The target is YgiN, a quinol monooxygenase from Bacillales. Its site combines a helical surface with a neighbouring strand rich in charged side chains, and the binder is a nanobody.

Target sequence: MLTIIAKMIAKEGKEEETFQVLKKLIKPTQEEDGNILYNLHRQPDNPKAFFFYEVWASEEAFQAHTQSEHILRYREKMSDLLDEREVYPLSKID

Starting nanobody: EVQLVESGGGLVEAGGSLRLSCVASGLTSSIKAYAWFRQVPGQEREFVSHIDTLGGWTYYADSVKGRFTISRDNAKNAMYLQMNELKPDDTAVYYCAAATTYRIRRGAQGLYAFWGQGTQVTVSS

In silico complex, binder last:
Amino acid sequence: MLTIIAKMIAKEGKEEETFQVLKKLIKPTQEEDGNILYNLHRQPDNPKAFFFYEVWASEEAFQAHTQSEHILRYREKMSDLLDEREVYPLSKID
Amino acid sequence: EVQLVESGGGLVEAGGSLRLSCVASGLTSSIKAYAWFRQVPGQEREFVSHIDTLGGWTYYADSVKGRFTISRDNAKNAMYLQMNELKPDDTAVYYCAAATTYRIRRGAQGLYAFWGQGTQVTVSS
Repeated sequence: MLTIIAKMIAKEGKEEETFQVLKKLIKPTQEEDGNILYNLHRQPDNPKAFFFYEVWASEEAFQAHTQSEHILRYREKMSDLLDEREVYPLSKID
Repeated sequence: EVQLVESGGGLVEAGGSLRLSCVASGLTSSIKAYAWFRQVPGQEREFVSHIDTLGGWTYYADSVKGRFTISRDNAKNAMYLQMNELKPDDTAVYYCAAATTYRIRRGAQGLYAFWGQGTQVTVSS
């Protein structure tokens, strides 16, 4: 299983547009084969900060996700919306 | 140790196109992202574009968005920059860079641990 934490920092004044764009990713991603969990979070005291918490059945399922139509459309908008993005691929410690 | 070698620079007329290549060798499994920077003599290096090796996430400087396209081939440890609609202001030495993190922050050249020797791009009017 693969755990992904993705941090996105919206540009000043792009917080609401970023929220709406990221929100549209949730349902299509949850419908993908091999998606176990896909949840969007905001940092309580920082309206620019958004986090996805993701769990995938395999690395292959995650790679297919990165090539999905909904992700490719979001990727086209990323540089207009975000100041920063960081991804943490993780392995769960049981 | 990672080594990066750029190619594809040259002289082109305004409005033309060039494709830059960057090939990595050595401890390439540590590479999490590639970027292009450019530098005009007497100026600081300017961020151009970034792509990661995990999901192919891209980021572009505003000055090149819509004209330049970054891509990668993980199997070949290679990264490319397709440059279209070139302008005299694009004249610079272009550097390939590589990072060991999946982080991107605009203008943060300190995120990149490895750098190529540079390739000259000259756009004539």

The nanobody's CDR2 loop lies mainly against the helices, while CDR3 follows the strand from target Asp83 to Pro89. Numbering is sequential along each chain, and residues belong to the nanobody unless marked as the target's. Every structure and effect on binding here is a prediction model's judgement rather than a measurement. Each mutant is made from and compared with the parent, the best design so far.

## Mutant 1: W57N + I104D

Trp57 rests against target Ile71, Tyr74, Arg75, Met78 and Arg85, while Ile104 touches that same Arg85 and pairs with its backbone. Given these substitutions, the model would expect diminished binding. No reliable pose emerges, but two small polar residues probably give up hydrophobic packing.

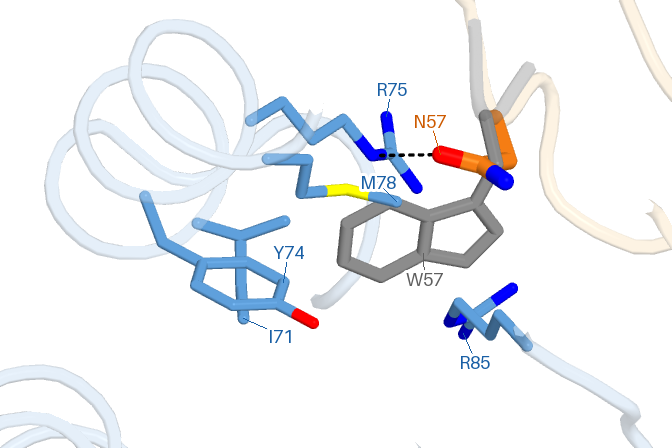
W57N beside target Ile71, Tyr74 and Met78, with the old side chain gray, the new one orange and target residues blue. In every panel, a dashed line is a polar contact in that particular model; the discussion ignores those that don't recur across predictions.

## Mutant 2: D52W + A99G + R105F + L111P

Asp52 and Arg105 form salt bridges with target Arg85 and Glu84 respectively; Ala99 and Leu111 make no lasting contact. The thing to know about this set is that it greatly weakens the predicted interaction. The bulky rings may fit poorly, or glycine and proline may reshape CDR3.

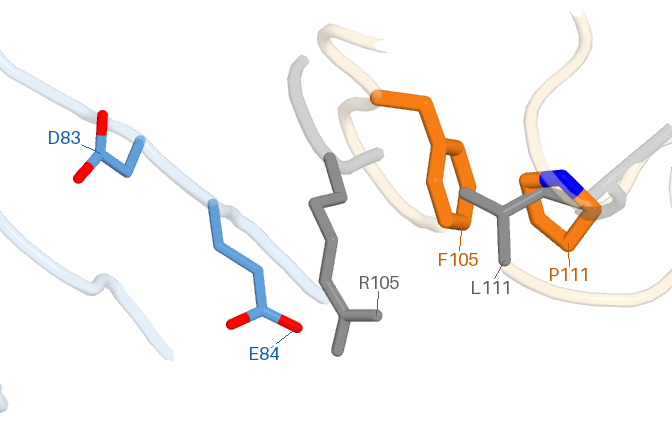
R105F and L111P, shown with target Asp83 and Glu84.

## Mutant 3: T58L + Y102V

Thr58 grazes target Arg75 and Met78, and Tyr102 covers target Val87 and Pro89. The expected effect on affinity is detrimental. Valine may be too short to cover that nonpolar patch, though Leu58 could also contribute.

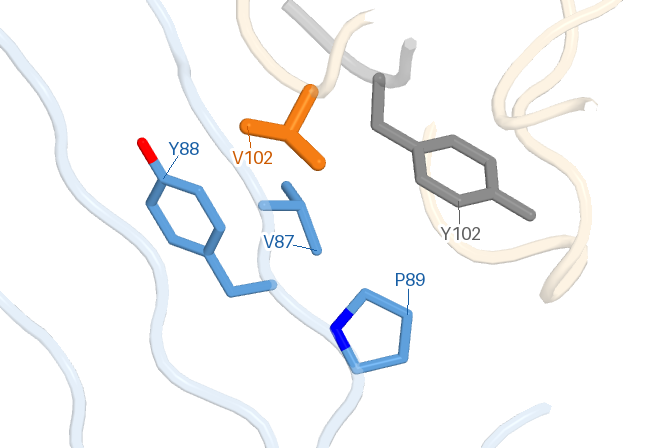
Y102V near target Val87, Tyr88 and Pro89.

## Mutant 4: G56L + W57F

The Gly56 backbone hydrogen-bonds to target Arg75, next to where Trp57 meets the helices. With this pair, the model expects weaker binding. Phenylalanine stays aromatic but perhaps fills less of the space that tryptophan occupies.

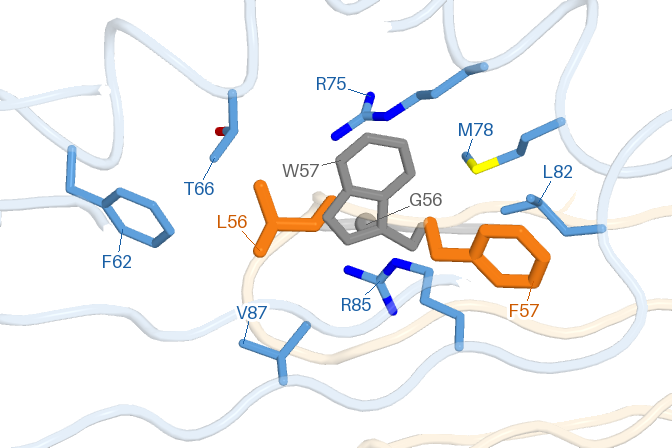
G56L and W57F among target Phe62, Arg75, Met78 and Arg85.

## Mutant 5: L54D + G56P + I104L + R105H

Leu54 nestles against target Phe62, Val87 and Pro89. Gly56, Ile104 and Arg105 engage target Arg75, Arg85 and Glu84 respectively. The point to note is that the modelled interaction becomes much weaker. Burying aspartate against nonpolar residues is a likely cost, and proline may distort CDR2.

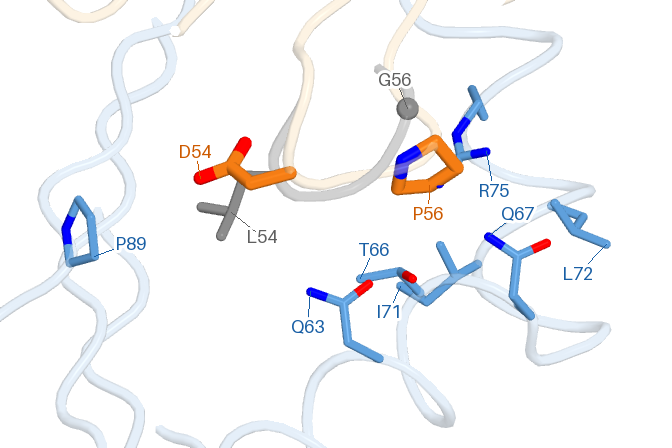
L54D and G56P overlaid on the parent's pose, near target Gln63, Arg75 and Pro89.

## Mutant 6: G55F + Y102I

Gly55 bonds through its backbone to target Arg75, and Tyr102 lies on target Val87 and Pro89. The predicted effect on affinity is severely detrimental. A large ring may crowd the CDR2 turn just as CDR3 loses its flat packing surface.

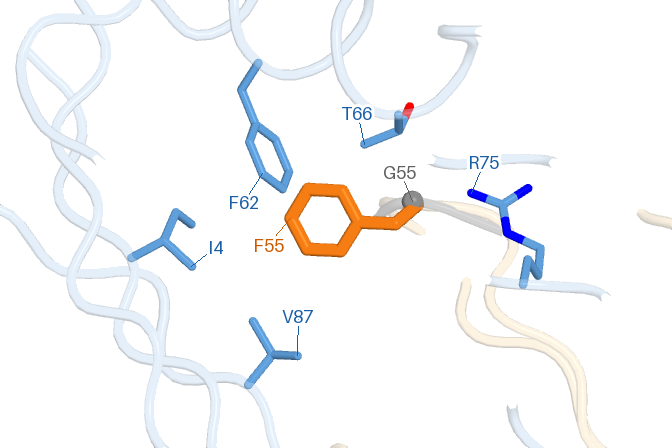
G55F placed on the parent's pose, beside target Phe62, Thr66 and Arg75.

## Mutant 7: D52W + Y102K + R105L + G110P

Asp52 and Arg105 pair with charges on the target strand, Tyr102 covers its nonpolar end, and Gly110 has no stable contact. Given all four substitutions, the model would expect sharply diminished binding. Lysine seems a poor partner for a nonpolar patch, but no single cause can be separated out.

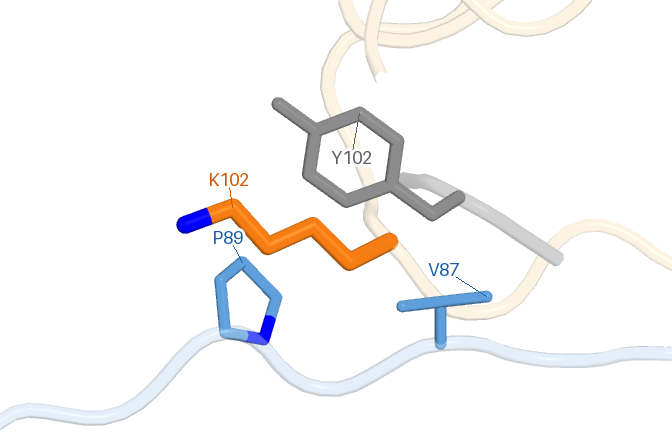
Y102K overlaid on the parent's pose, with target Val87 and Pro89.

## Mutant 8: W57R + R105Y

Trp57 touches target Arg75 and Arg85 as well as hydrophobic residues, and Arg105 pairs with target Glu84. What matters here is that the computed interaction weakens greatly. Arg57 would put a positive charge beside two target arginines, plausibly trading packing for repulsion.

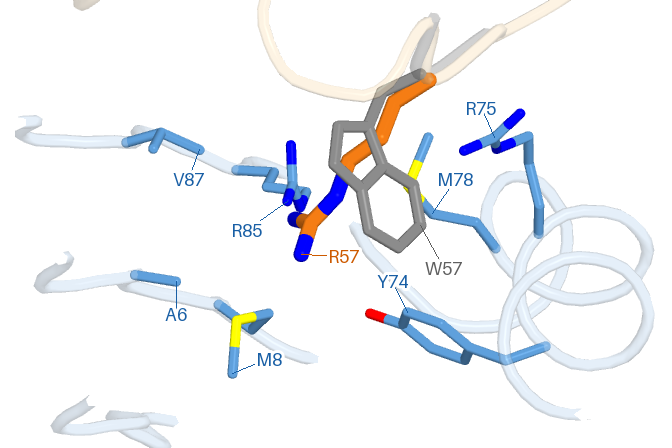
W57R placed on the parent's pose, among target Arg75, Met78 and Arg85.

## Mutant 9: Y102W + I104V

Both positions face the strand, Tyr102 at target Val87 and Pro89 and Ile104 at target Arg85. The effect on modelled affinity is detrimental. Since each substitution keeps its chemical class, shape may matter here, though there is no dependable pose to show how.

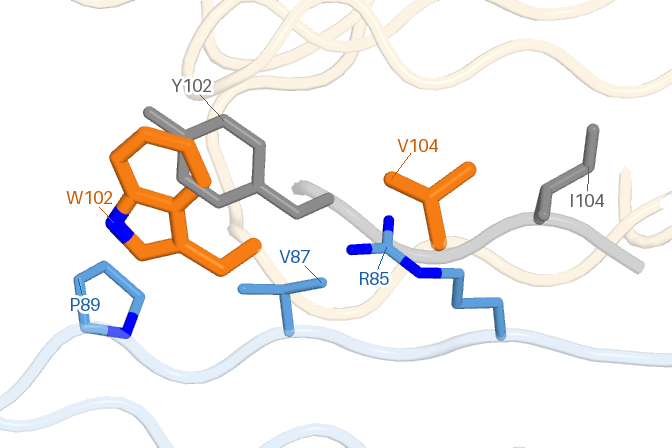
Y102W and I104V along target Arg85, Val87 and Pro89.

## Mutant 10: Y59F + R103K

Tyr59 touches target Ser79 and hydrogen-bonds to the backbone of target Leu82. Arg103 forms salt bridges with target Glu84 and Glu86. Given this pair, the model would expect improved binding, and the mutant becomes the parent.

Phe59 now lies against target Met78 and Ser79, and Lys103 touches both glutamates while keeping the bridge to target Glu84. Arg106 gains a hydrogen bond to the target Ser79 backbone, although Arg105 loses its packing against target Glu84. Removing the hydroxyl may let the ring settle against methionine, but either substitution could supply the gain.

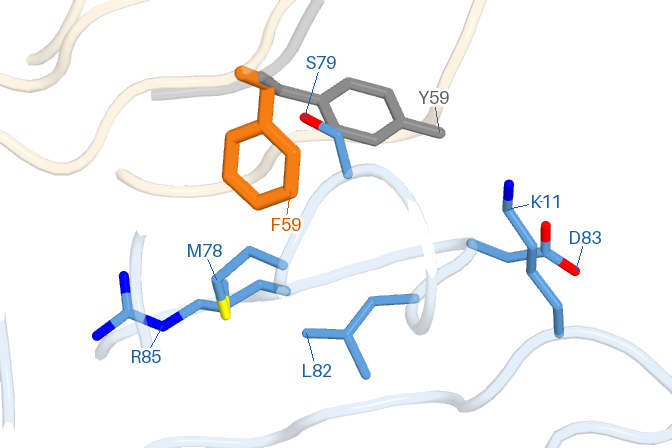
Y59F beside target Met78, Ser79 and Leu82.

## Mutant 11: G56M + Y102N + K103D + R105K

Gly56 bonds to target Arg75, Tyr102 covers target Val87 and Pro89, and Lys103 and Arg105 both pair with target Glu84. The thing to know is that the predicted interaction is far weaker. Asp103 probably repels the target's glutamates, while asparagine offers little nonpolar surface.

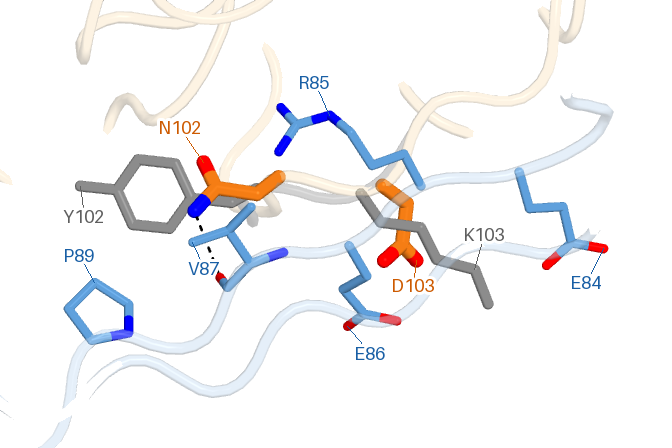
Y102N and K103D near target Glu84, Glu86, Val87 and Pro89.

## Mutant 12: K103R + R105K

Lys103 lies against target Glu84 and Glu86, and both it and Arg105 form salt bridges with the former. Essentially no effect on affinity is expected, so the parent stays. Arg103 keeps that bridge, while Lys105 simply rests against target Glu84. The swap preserves charge, which may be why it is tolerated.

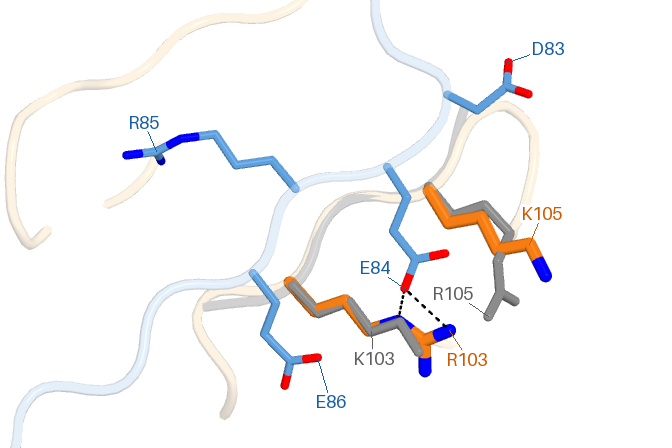
K103R and R105K along target Asp83 to Glu86.

## Mutant 13: K103R + R105L

Again the starting point is Lys103 and Arg105 paired with target Glu84. With these substitutions, the model expects diminished binding. Arg103 bridges target Glu84 and Glu86, and Leu105 touches target Glu84. Only position 105 differs from mutant 12, which suggests that positive charge helps near this acidic strand even without a direct salt bridge.

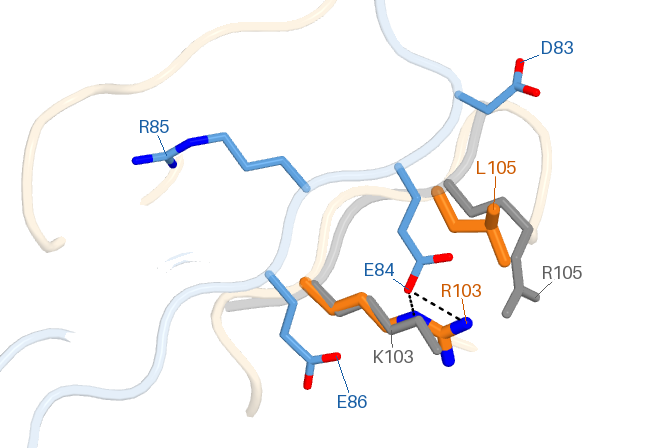
K103R and R105L facing target Glu84 and Glu86.

## Mutant 14: G55S + F59Y

Gly55 makes a backbone hydrogen bond to target Arg75, and Phe59 touches target Met78 and Ser79. The point to take from this pair is that it weakens the modelled interaction.

Ser55 keeps the bond and adds contact with target Phe62 and Thr66. However, Tyr59 loses target Met78, and Arg106 loses its bonds to the backbone of target Ser79 and Asp83. This partly reverses mutant 10, making the restored hydroxyl a plausible cause.

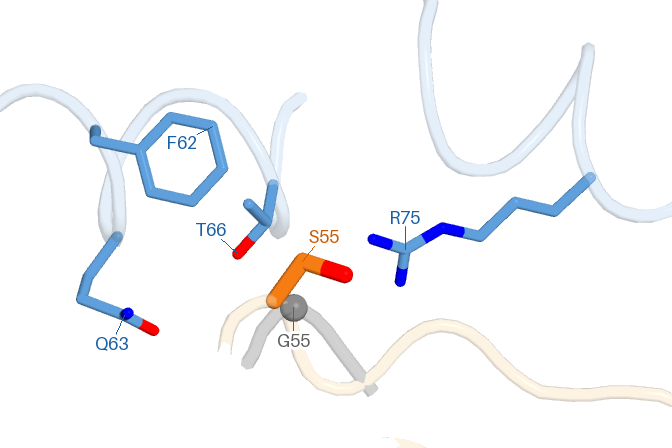
G55S beside target Phe62, Thr66 and Arg75.

## Mutant 15: L54F + G55K + I104L + R106Y

Leu54 touches target Phe62 and Val87, Gly55 and Ile104 bond to target Arg75 and Arg85 respectively, and Arg106 holds the target backbone at Ser79 and Asp83. The computed effect on affinity is strongly detrimental. Larger side chains may crowd the CDR2 turn, and tyrosine may not reproduce arginine's hydrogen bonding.

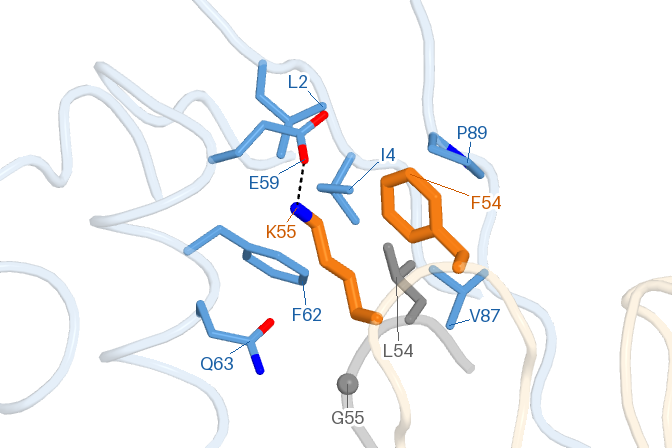
L54F and G55K near target Phe62, Gln63 and Val87.

## Mutant 16: I51F + G55S + G56V + T58V

Ile51 makes no persistent contact, both glycines bond through their backbones to target Arg75, and Thr58 only brushes it. Given this set, the model would expect greatly improved binding, and all four substitutions pass into the new parent.

Val58 pairs backbone to backbone with target Arg75 and lies against it and target Glu76. Val56 reaches target Leu72, Ser55 skims target Arg85, and Phe51 has no steady partner. Trp57 gains contact with target Leu25 and a hydrogen bond to the target Ile71 backbone, while Tyr60 meets target Glu76.

Leu54 loses its bond to target Gln63 and Arg105 its salt bridge, but Asp62 also escapes the like charge of target Asp80. CDR2 appears to reseat more snugly on the helices, an effect that belongs to the set as a whole.

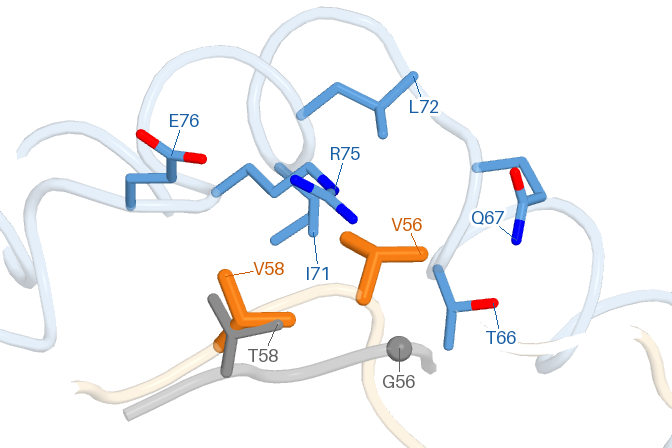
G56V and T58V near target Leu72, Arg75 and Glu76, with the old binder overlaid on the new pose.

## Mutant 17: D52S + I104F

Both residues engage target Arg85, Asp52 by a salt bridge and Ile104 by packing and backbone pairing. The thing to know about this pair is that it strengthens the predicted interaction, so both substitutions are carried forward.

Phe104 keeps the backbone pairing and spreads over target Asp83 and Glu84. Ser52 makes no lasting contact, but Ser55 now hydrogen-bonds to target Arg85 and Phe59 leans against it. These gains presumably outweigh the lost salt bridges, including that from Lys103 to target Glu84.

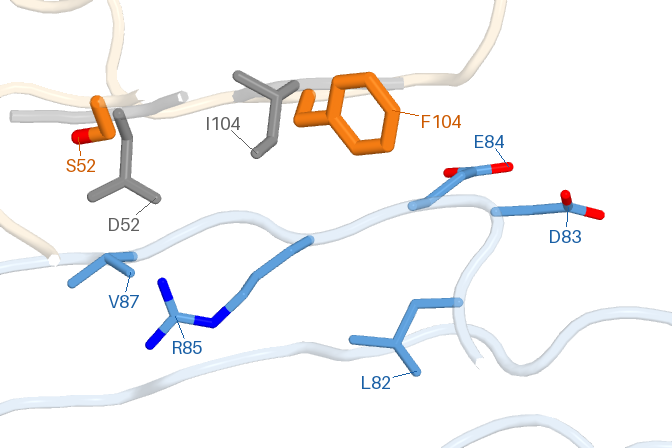
D52S and I104F beside target Asp83, Glu84 and Arg85.

## Mutant 18: W57F + Y102R + F104T + R106L

Trp57 is lodged against the target helices, Tyr102 and Phe104 pair with the strand, and Arg106 has backbone bonds and a salt bridge around target Asp83. The expected effect on affinity is heavily detrimental. No trustworthy pose results, but packing and hydrogen bonds probably suffer in both loops.

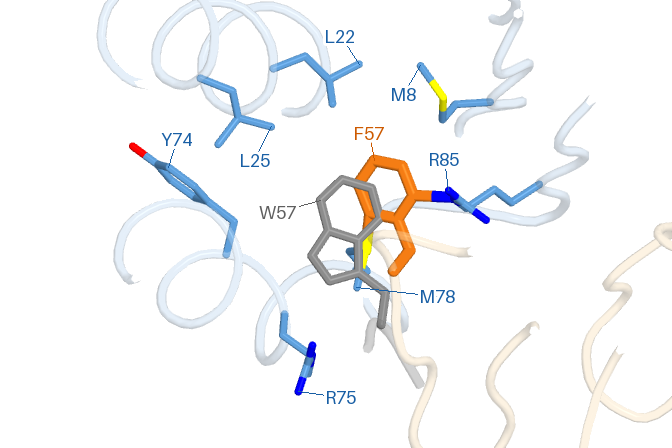
W57F among target Leu25, Tyr74, Met78 and Arg85.

## What the predictions favor

The best design is mutant 17, predicted to bind far better than the start. It carries I51F + D52S + G55S + G56V + T58V + Y59F + R103K + I104F.

Final nanobody: EVQLVESGGGLVEAGGSLRLSCVASGLTSSIKAYAWFRQVPGQEREFVSHFSTLSVWVFYADSVKGRFTISRDNAKNAMYLQMNELKPDDTAVYYCAAATTYKFRRGAQGLYAFWGQGTQVTVSS

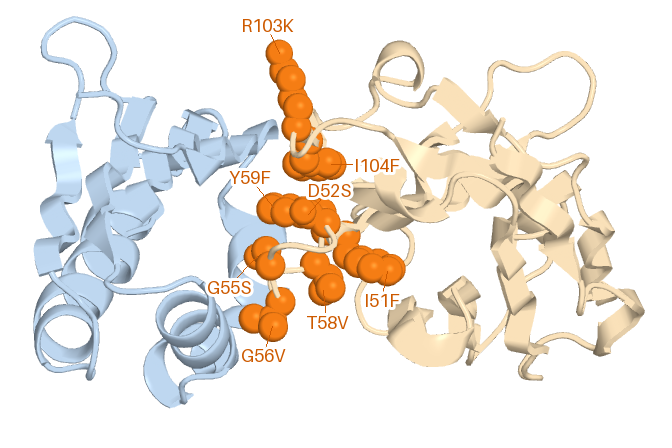
The final complex, with the target pale blue, the binder pale orange and side chains that differ from the start as orange spheres.

On the helical side, the predictions favor a largely hydrophobic CDR2. Leu54 covers target Phe62, Val56 meets target Leu72, Val58 pairs with the backbone of target Arg75, and Phe59 lies on target Met78. Trp57 supplies both broad packing and a hydrogen bond, while position 55 suits a small residue.

Along the strand, they favor backbone pairing through Tyr102, Phe104 and Arg106, with the two rings adding packing and the arginine bridging to target Asp83. Positive side chains at 103 and 105 suit the target's glutamates, although individual salt bridges appear expendable.

They argue against replacing Trp57 or Tyr102, placing acids at 54, 103 or 104, adding bulk at 52 or 55, and putting proline into the loops. Each of these changes comes only in combination with others, so these warnings remain inferences.